Engineer: How does a small helical protein cover a greasy surface edged with charged side chains, when burying hydrocarbon pays but stripping water from charges costs? My target is terminase small subunit, and my binder is a 67-residue minibinder.

Target sequence: MTDIINDENLYAPKSELETIMLNDHEQLARDFVGLVFPRLINQFTEQAQFQIEAMKQIKAGARKGKDFAMEKELNAAQLKLKKVLSEEVMQKVMDSMVQLLKEALTPHELAYAIYQERITIKISGIAAQLETAFEEALGED

Starting binder: DEEDEEIILEFLKPLVEWAKKNGFSKKFAIAAFDFAKENLGDDGVEELKKFFGDDDEEISEVVKKFV

The predicted pose of the binder on its target:
């Protein structure tokens, strides 16, 4: 189930890494963040929406008198989700990730991570296309 | 502000998980705690400790340095 790529199986052609490394250290970190951030924001959004829906169900079943506390909590969760989806906060999050990656990884390690993430994205895209084709072949609706 | 810092921390956690999965655990943990100490304060460091409080010995050693 978990397909773990270990260090022994992670390699990249030298020419690919040299091309990626034409960018400076900060740009490499930004390139990597740009590759992973869409997945992370989608995961955050799904979790937040799930929690918001759960709160709505609990509120709908709550006794009168608890509505104010539950409504406040629900409003706070909805506001947090809206704030995260704002361009301003997303930029702050991305800048923080860039700073951390730049401090934690060398340019070589970032280039390697970019190469691997590009492959992972390509594989995921092919898998999604196959799933869609499979569903269309099987799905009457 | 403090809400922004909480959001940032929530996105750092999956990045740390990524680093652990890809073999960058120790150096990434050092950088993450340094970042949290400088940018997220003692509360952010405490939250990272909870996330790293698992069974990884190398990370446990890093966490101890940030008492």
């Amino acid at each position: 189930m978990t397909d773990i790529i270990n260090d022994e199986n992670l390699y990249a052609p030298k020419s690919e890494l040299e091309t990626i490394m034409l960018n400076d250290h900060e740009q490499l970190a930004r390139d990597f963040v740009g590759l992973v951030f869409p997945r992370l924001i989608n995961q955050f959004t799904e979790q937040a929406q799930f929690q918001i829906e759960a709160m709505k169900q609990i509120k709908a079943g709550a006794r009168k008198g608890k509505d104010f506390a539950m409504e406040k909590e629900l409003n706070a969760a909805q506001l947090k989700l809206k704030k995260v989806l704002s361009e301003e906060v997303m930029q702050k999050v991305m800048d923080s990730m860039v700073q951390l990656l730049k401090e934690a990884l060398t340019p070589h390690e970032l280039a390697y991570a970019i190469y691997q993430e590009r492959i992972t994205i390509k594989i995921s895209g092919i898998a999604a296309q196959l799933e869609t084709a499979f569903e269309e072949a099987l799905g009457e609706d | 502000d403090e809400e922004d810092e909480e959001i940032i921390l929530e996105f750092l956690k999956p990045l740390v998980e990524w680093a652990k999965k890809n073999g960058f655990s120790k150096k990434f943990a050092i950088a993450a705690f340094d970042f949290a100490k400088e940018n997220l304060g003692d509360d952010g460091v405490e939250e990272l400790k909870k996330f790293f409080g698992d069974d990884d010995e190398e990370i446990s050693e890093v966490v101890k340095k940030f008492v």

Analyst: Binder helix 1 runs from target Lys83 across a hydrophobic patch around target Phe37 and Val93, while helix 2 lies along target Leu100 and Glu109. All structures here are predicted, and binding effects are judged from those computed interfaces, not measured.

Engineer: Where does the binder with p.Ile7Val and p.Trp18Gln stand relative to the starting incumbent?

Analyst: Far behind in predicted binding. Binder Ile7 touches target Lys80, Val84 and Val89, and binder Trp18 meets target Phe32, Leu105 and Ala113. The variant cannot be placed reliably. Both mutations remove hydrophobic surface, a plausible cause.

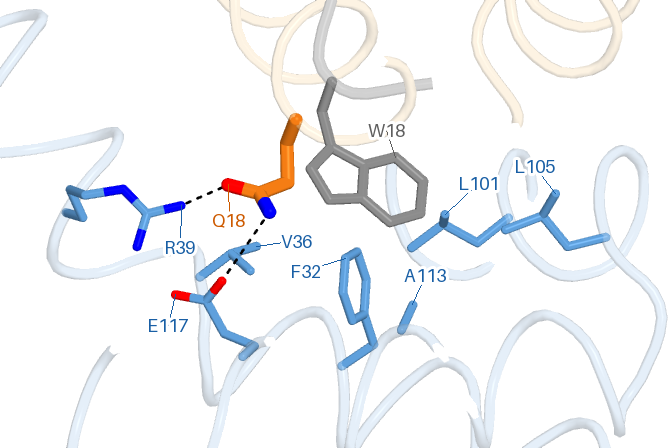
Binder p.Trp18Gln near target Phe32, Leu105 and Ala113, with the old side chain gray, the new orange and target residues blue. Here and below, any dashes link polar atoms that lie close in one sampled model; the discussion ignores those that don't recur across predictions.

Engineer: True or false: p.Asp4Arg with p.Ile7Thr weakens binding.

Analyst: True, it is predicted to be much weaker. Binder Asp4 forms salt bridges with target Lys83 and Lys92, whereas arginine puts a like charge beside Lys92. Binder Thr7 brings a hydroxyl among target valines. Either mismatch could hurt.

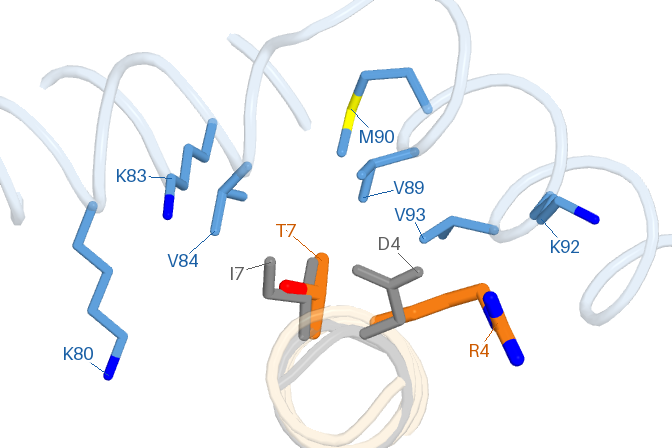
Binder p.Asp4Arg and p.Ile7Thr near target Lys83, Val84, Val89 and Lys92.

Engineer: Categorise p.Glu10Lys, p.Lys27Tyr and p.Ala32Ser together: affinity-enhancing, reducing or neutral?

Analyst: Strongly reducing, as modelled, with no dependable placement. The mutations remove the charge pairing of binder Glu10 with target Lys80 and binder Lys27 with target Glu109, and make a contact with target Leu100 more polar. Their effects cannot be separated.

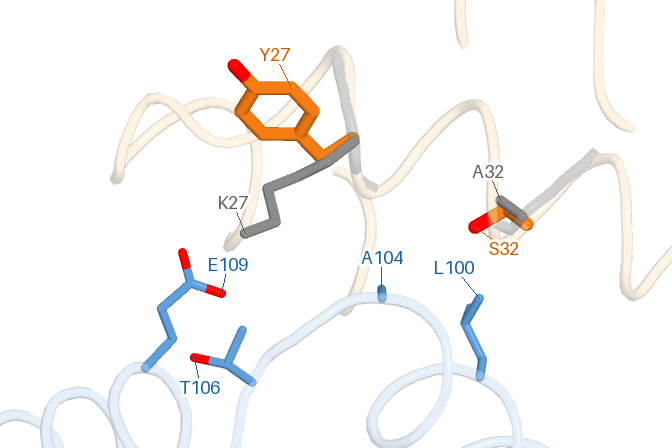
Binder p.Lys27Tyr and p.Ala32Ser, overlaid on the earlier design's pose, near target Leu100 and Glu109.

Engineer: Does p.Leu15Tyr with p.Ala31Lys leave binding unchanged?

Analyst: No, predicted binding falls sharply, and the arrangement becomes uncertain. Binder Leu15 rests on target Met97, and binder Ala31 on target Glu103 and Ala104. The larger replacements may not fit.

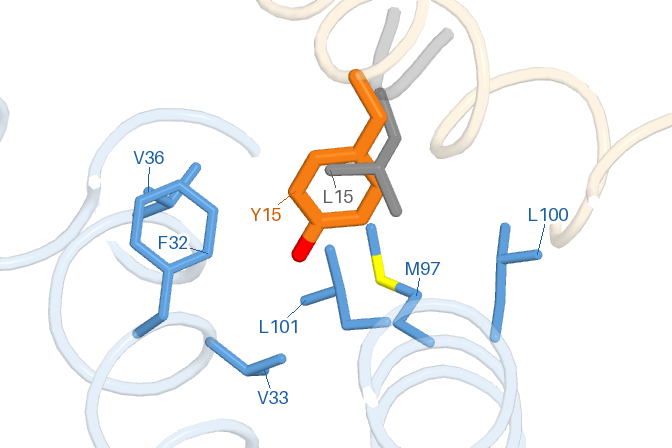
Binder p.Leu15Tyr near target Phe32, Met97 and Leu101.

Engineer: Consider p.Glu3Ile with p.Val45Leu. Does this step raise, lower or preserve binding?

Analyst: It raises predicted binding, and both mutations enter the incumbent. Binder position 3 trades a salt bridge to target Lys83 for packing against target Leu79, Lys80 and Lys83. Lysine's hydrocarbon stem probably suits isoleucine. Binder Glu10 also leaves target Lys80 for Phe44. Binder Leu45, in helix 3, makes no lasting target contact but might contribute through the fold.

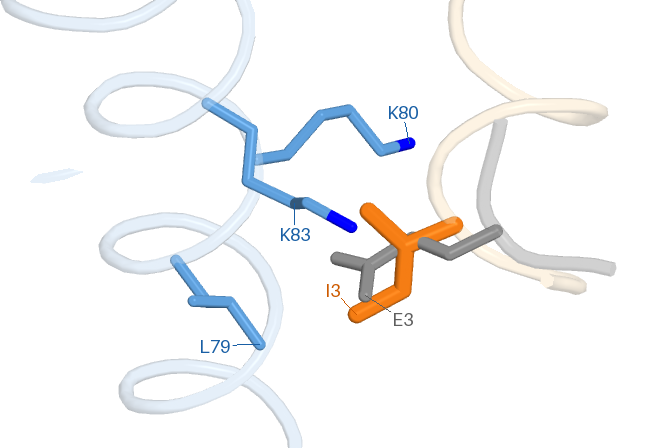
Binder p.Glu3Ile near target Leu79, Lys80 and Lys83.

Engineer: Would ordering p.Ile3Asn with p.Leu15Tyr give me a better binder than I have now?

Analyst: No, expect a far worse one, with no trustworthy placement. Asparagine gives up the hydrophobic side chain just gained, and tyrosine may crowd target Met97 and Leu101, which binder Leu15 touches. This tyrosine again accompanies a loss, though never alone.

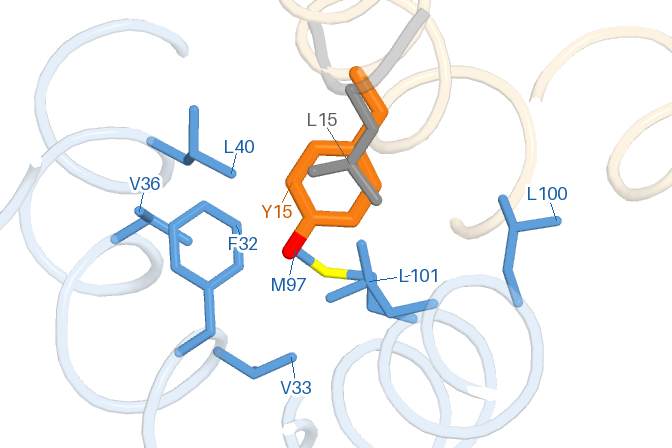
Binder p.Leu15Tyr near target Leu40, Met97 and Leu101.

Engineer: Where does p.Leu12Ile with p.Phe28Val stand against the incumbent?

Analyst: Ahead in predicted binding, so both are kept. Binder position 12 switches from target Met97 to Leu100, and position 28 from target Leu100, Leu101 and Ala104 to Leu105. Binder Phe11 picks up target Met97, while binder Ala31 replaces binder Ala32 against target Leu100. The smaller valine may let the helices settle differently.

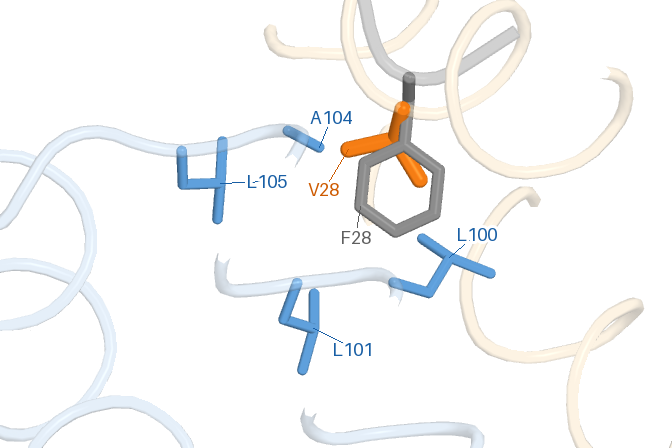
Binder p.Phe28Val near target Leu100, Leu101, Ala104 and Leu105.

Engineer: True or false: combining p.Asp4Met, p.Phe11Tyr and p.Val28Ile weakens binding.

Analyst: True, greatly so in the prediction, which settles on no clear complex. Methionine cannot keep binder Asp4's salt bridges, and isoleucine adds bulk by target Leu105. Binder Phe11 sits among target Phe37, Leu40, Ile41, Phe44, Val84, Val93 and Met97, where a hydroxyl would probably lack a partner.

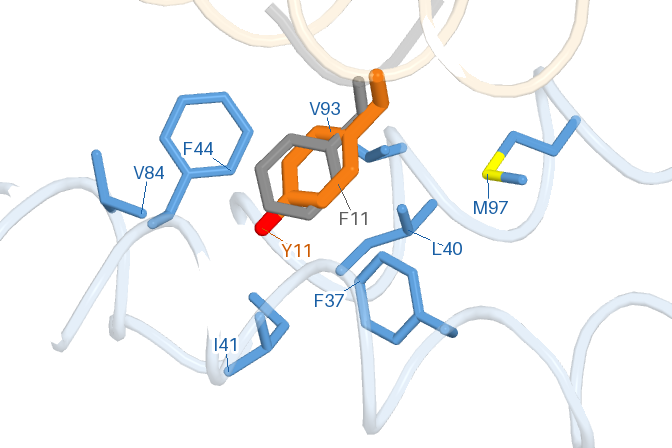
Binder p.Phe11Tyr near target Phe37, Phe44 and Val93.

Engineer: How would you categorise p.Ile8His, p.Phe24Met and p.Phe35Tyr together?

Analyst: Strongly affinity-reducing, by prediction. Binder His8 and Tyr35 hydrogen-bond to target Ser96, and binder Met24 keeps the contacts with target Leu105 and Glu109. However, binder Asp4 loses target Lys92. The new hydrogen bonds may not repay the cost of dehydrating polar groups.

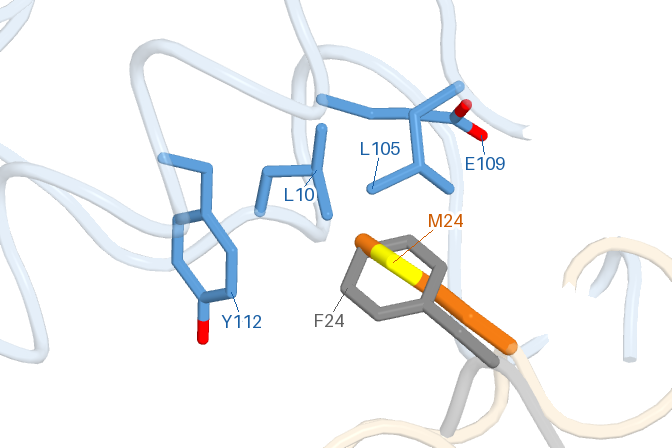
Binder p.Phe24Met near target Leu105, Glu109 and Tyr112.

Engineer: Do p.Asn22Gly, p.Phe24Tyr and p.Lys27Arg leave binding unchanged?

Analyst: No, computed binding goes down. Binder Tyr24 and Arg27 keep their predecessors' partners, while binder Val28 shifts from target Leu105 to Ala104. The contacts explain little. Binder Gly22, which has no stable target contact, might loosen helix 1.

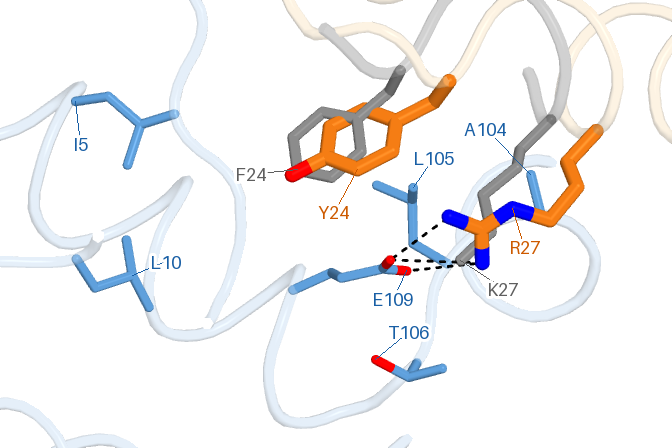
Binder p.Phe24Tyr and p.Lys27Arg near target Leu105 and Glu109.

Engineer: Consider p.Phe11Met with p.Asp34Asn. Is binding raised, lowered or preserved?

Analyst: Lowered substantially, as modelled. Binder Asn34 replaces a like-charge approach to target Glu103 with a hydrogen bond, which looks helpful. Suspicion therefore falls on binder Met11, which loses target Val84 and may fill the pocket less well than a ring.

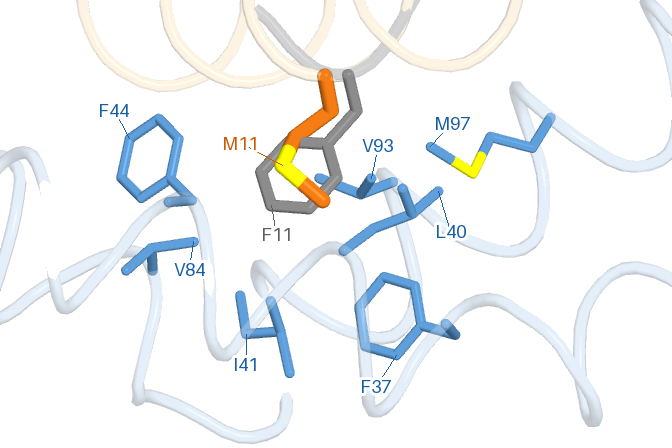
Binder p.Phe11Met near target Phe37, Phe44 and Val84.

Engineer: Would ordering p.Asp4Glu with p.Phe11Trp give me a better binder?

Analyst: No, a much worse one is predicted. Binder Glu4 touches target Val89 and still bridges to target Lys92, but loses target Lys83. Binder Trp11 loses target Phe44, Val84 and Met97, suggesting the larger ring seats poorly.

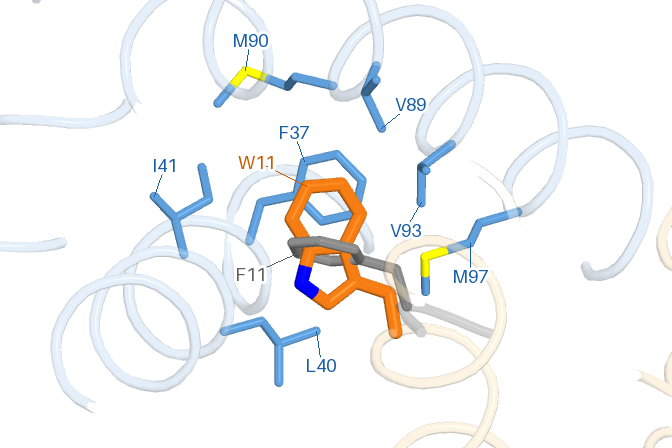
Binder p.Phe11Trp near target Phe37, Leu40, Ile41 and Val93.

Engineer: Where does p.Asp4Asn with p.Glu10Asp stand?

Analyst: Behind the incumbent in predicted binding. Binder Asn4 offers a hydrogen bond to target Lys83 in place of the salt bridges. Binder Asp10 stays on target Phe44 and gains a bridge to target Lys80, apparently without compensating. Binder Val28 also loses target Leu105.

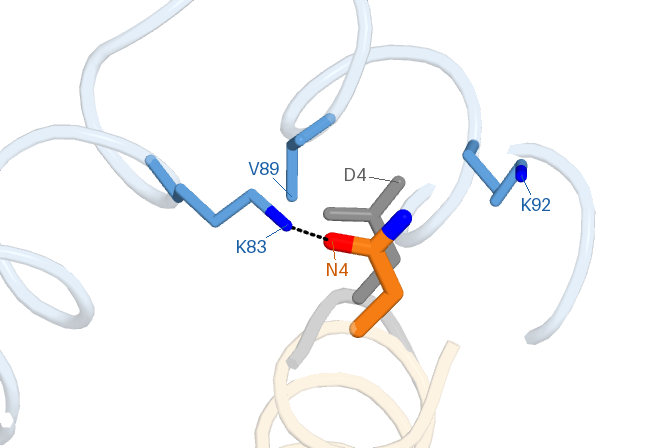
Binder p.Asp4Asn near target Lys83, Val89 and Lys92.

Engineer: True or false: p.Ile12Arg with p.Lys27Phe makes a weaker binder.

Analyst: True, far weaker by prediction, and its position is unresolved. Arginine introduces charge where binder Ile12 meets target Leu100, and phenylalanine cannot form a salt bridge with target Glu109. Both are plausible costs.

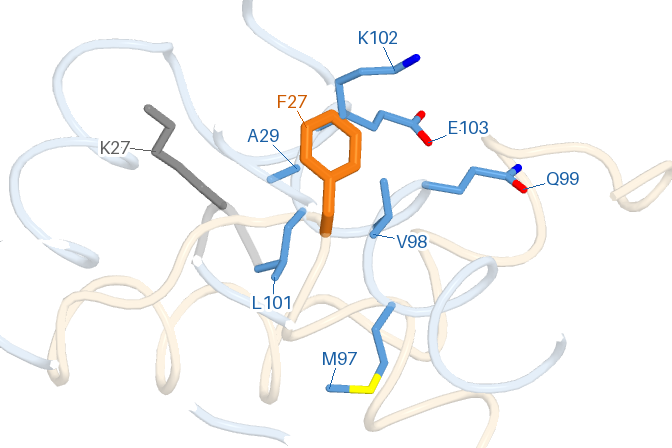
Binder p.Lys27Phe, overlaid on the earlier design's pose, with target Met97, Lys102 and Glu103.

Engineer: Which category fits p.Asp4Pro, p.Phe11Tyr and p.Lys27Gln together?

Analyst: Heavily affinity-reducing, as computed, without a credible placement. This step removes the charges that pair with target Lys83, Lys92 and Glu109, and adds a hydroxyl at the hydrophobic pocket. Proline might also disturb helix 1.

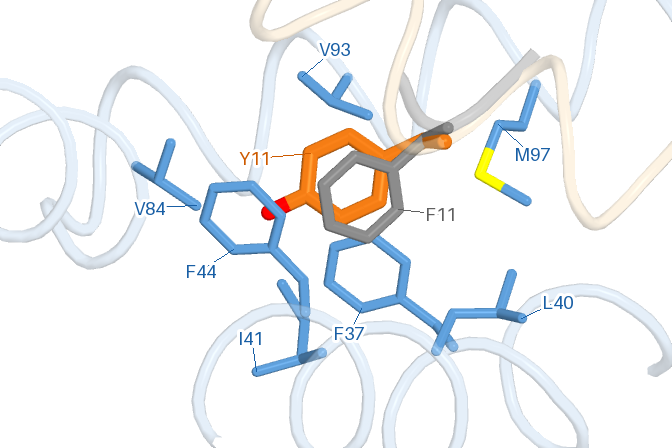
Binder p.Phe11Tyr near target Leu40, Ile41 and Met97.

Engineer: Do p.Pro14Ala, p.Asp34Ala and p.Gly53Ala leave binding unchanged?

Analyst: No, predicted binding goes up, and all join the incumbent. Binder Ala14 keeps the contact with target Leu40, binder Ala34 removes a negative charge near target Glu103, and binder Ala53 has no persistent target contact. Binder Lys27 adds packing against target Glu109. Alanine favors helices, so a steadier fold and less repulsion may both contribute.

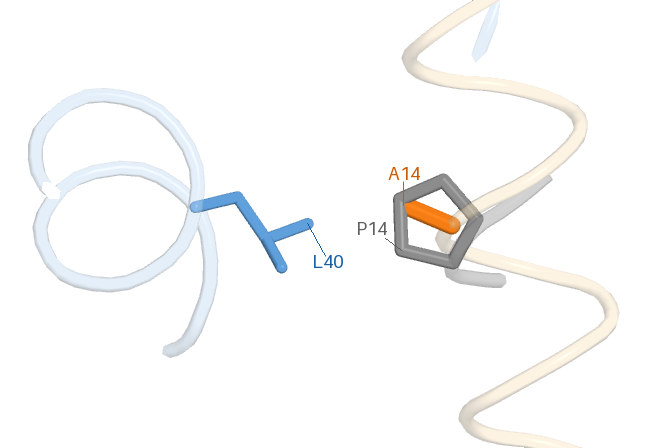
Binder p.Pro14Ala beside target Leu40.

Engineer: Consider p.Phe11Tyr with p.Phe35Thr. Does that raise, lower or preserve binding?

Analyst: It lowers predicted binding steeply. Binder Tyr11 loses target Val84 and Met97. Binder Phe35 lies against target Ser96 and Gln99, whereas threonine only grazes target Ser96 and Leu100. Packing seems to suffer at both sites.

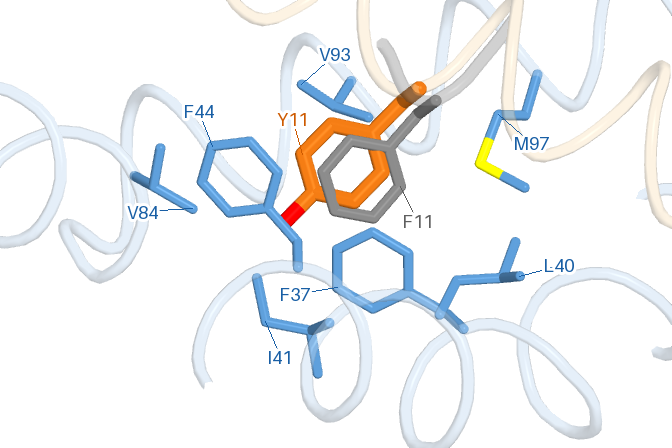
Binder p.Phe11Tyr near target Phe44, Val84 and Met97.

Engineer: Which design is best overall?

Analyst: The one carrying p.Glu3Ile, p.Leu12Ile, p.Pro14Ala, p.Phe28Val, p.Asp34Ala, p.Val45Leu and p.Gly53Ala. It is predicted to bind far better than the start, with a confidently modelled interface.

Final binder: DEIDEEIILEFIKALVEWAKKNGFSKKVAIAAFAFAKENLGDDGLEELKKFFADDDEEISEVVKKFV

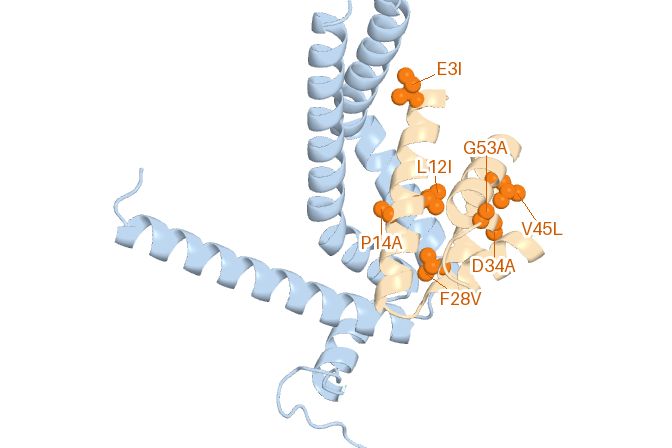
The final complex, with the target pale blue, the binder pale orange and side chains that differ from the start as orange spheres.

Engineer: What does this target want from a binder?

Analyst: The mutations come in groups, so lessons about single positions are inferences. The predictions favor binder Phe11 in the hydrophobic pocket: methionine, tryptophan and tyrosine all lose target Val84 wherever they can be placed. Along the binder's helices they favor nonpolar Ile3, Ile7, Ile8, Ile12, Leu15, Trp18, Phe24 and Phe35, with compact Ala14, Val28 and Ala31.

At the edges, they favor binder Asp4 between target Lys83 and Lys92, binder Lys27 against target Glu109, and a neutral alanine at binder position 34. They disfavor designs that put polar groups on the greasy face, enlarge snugly packed side chains, or set like charges side by side.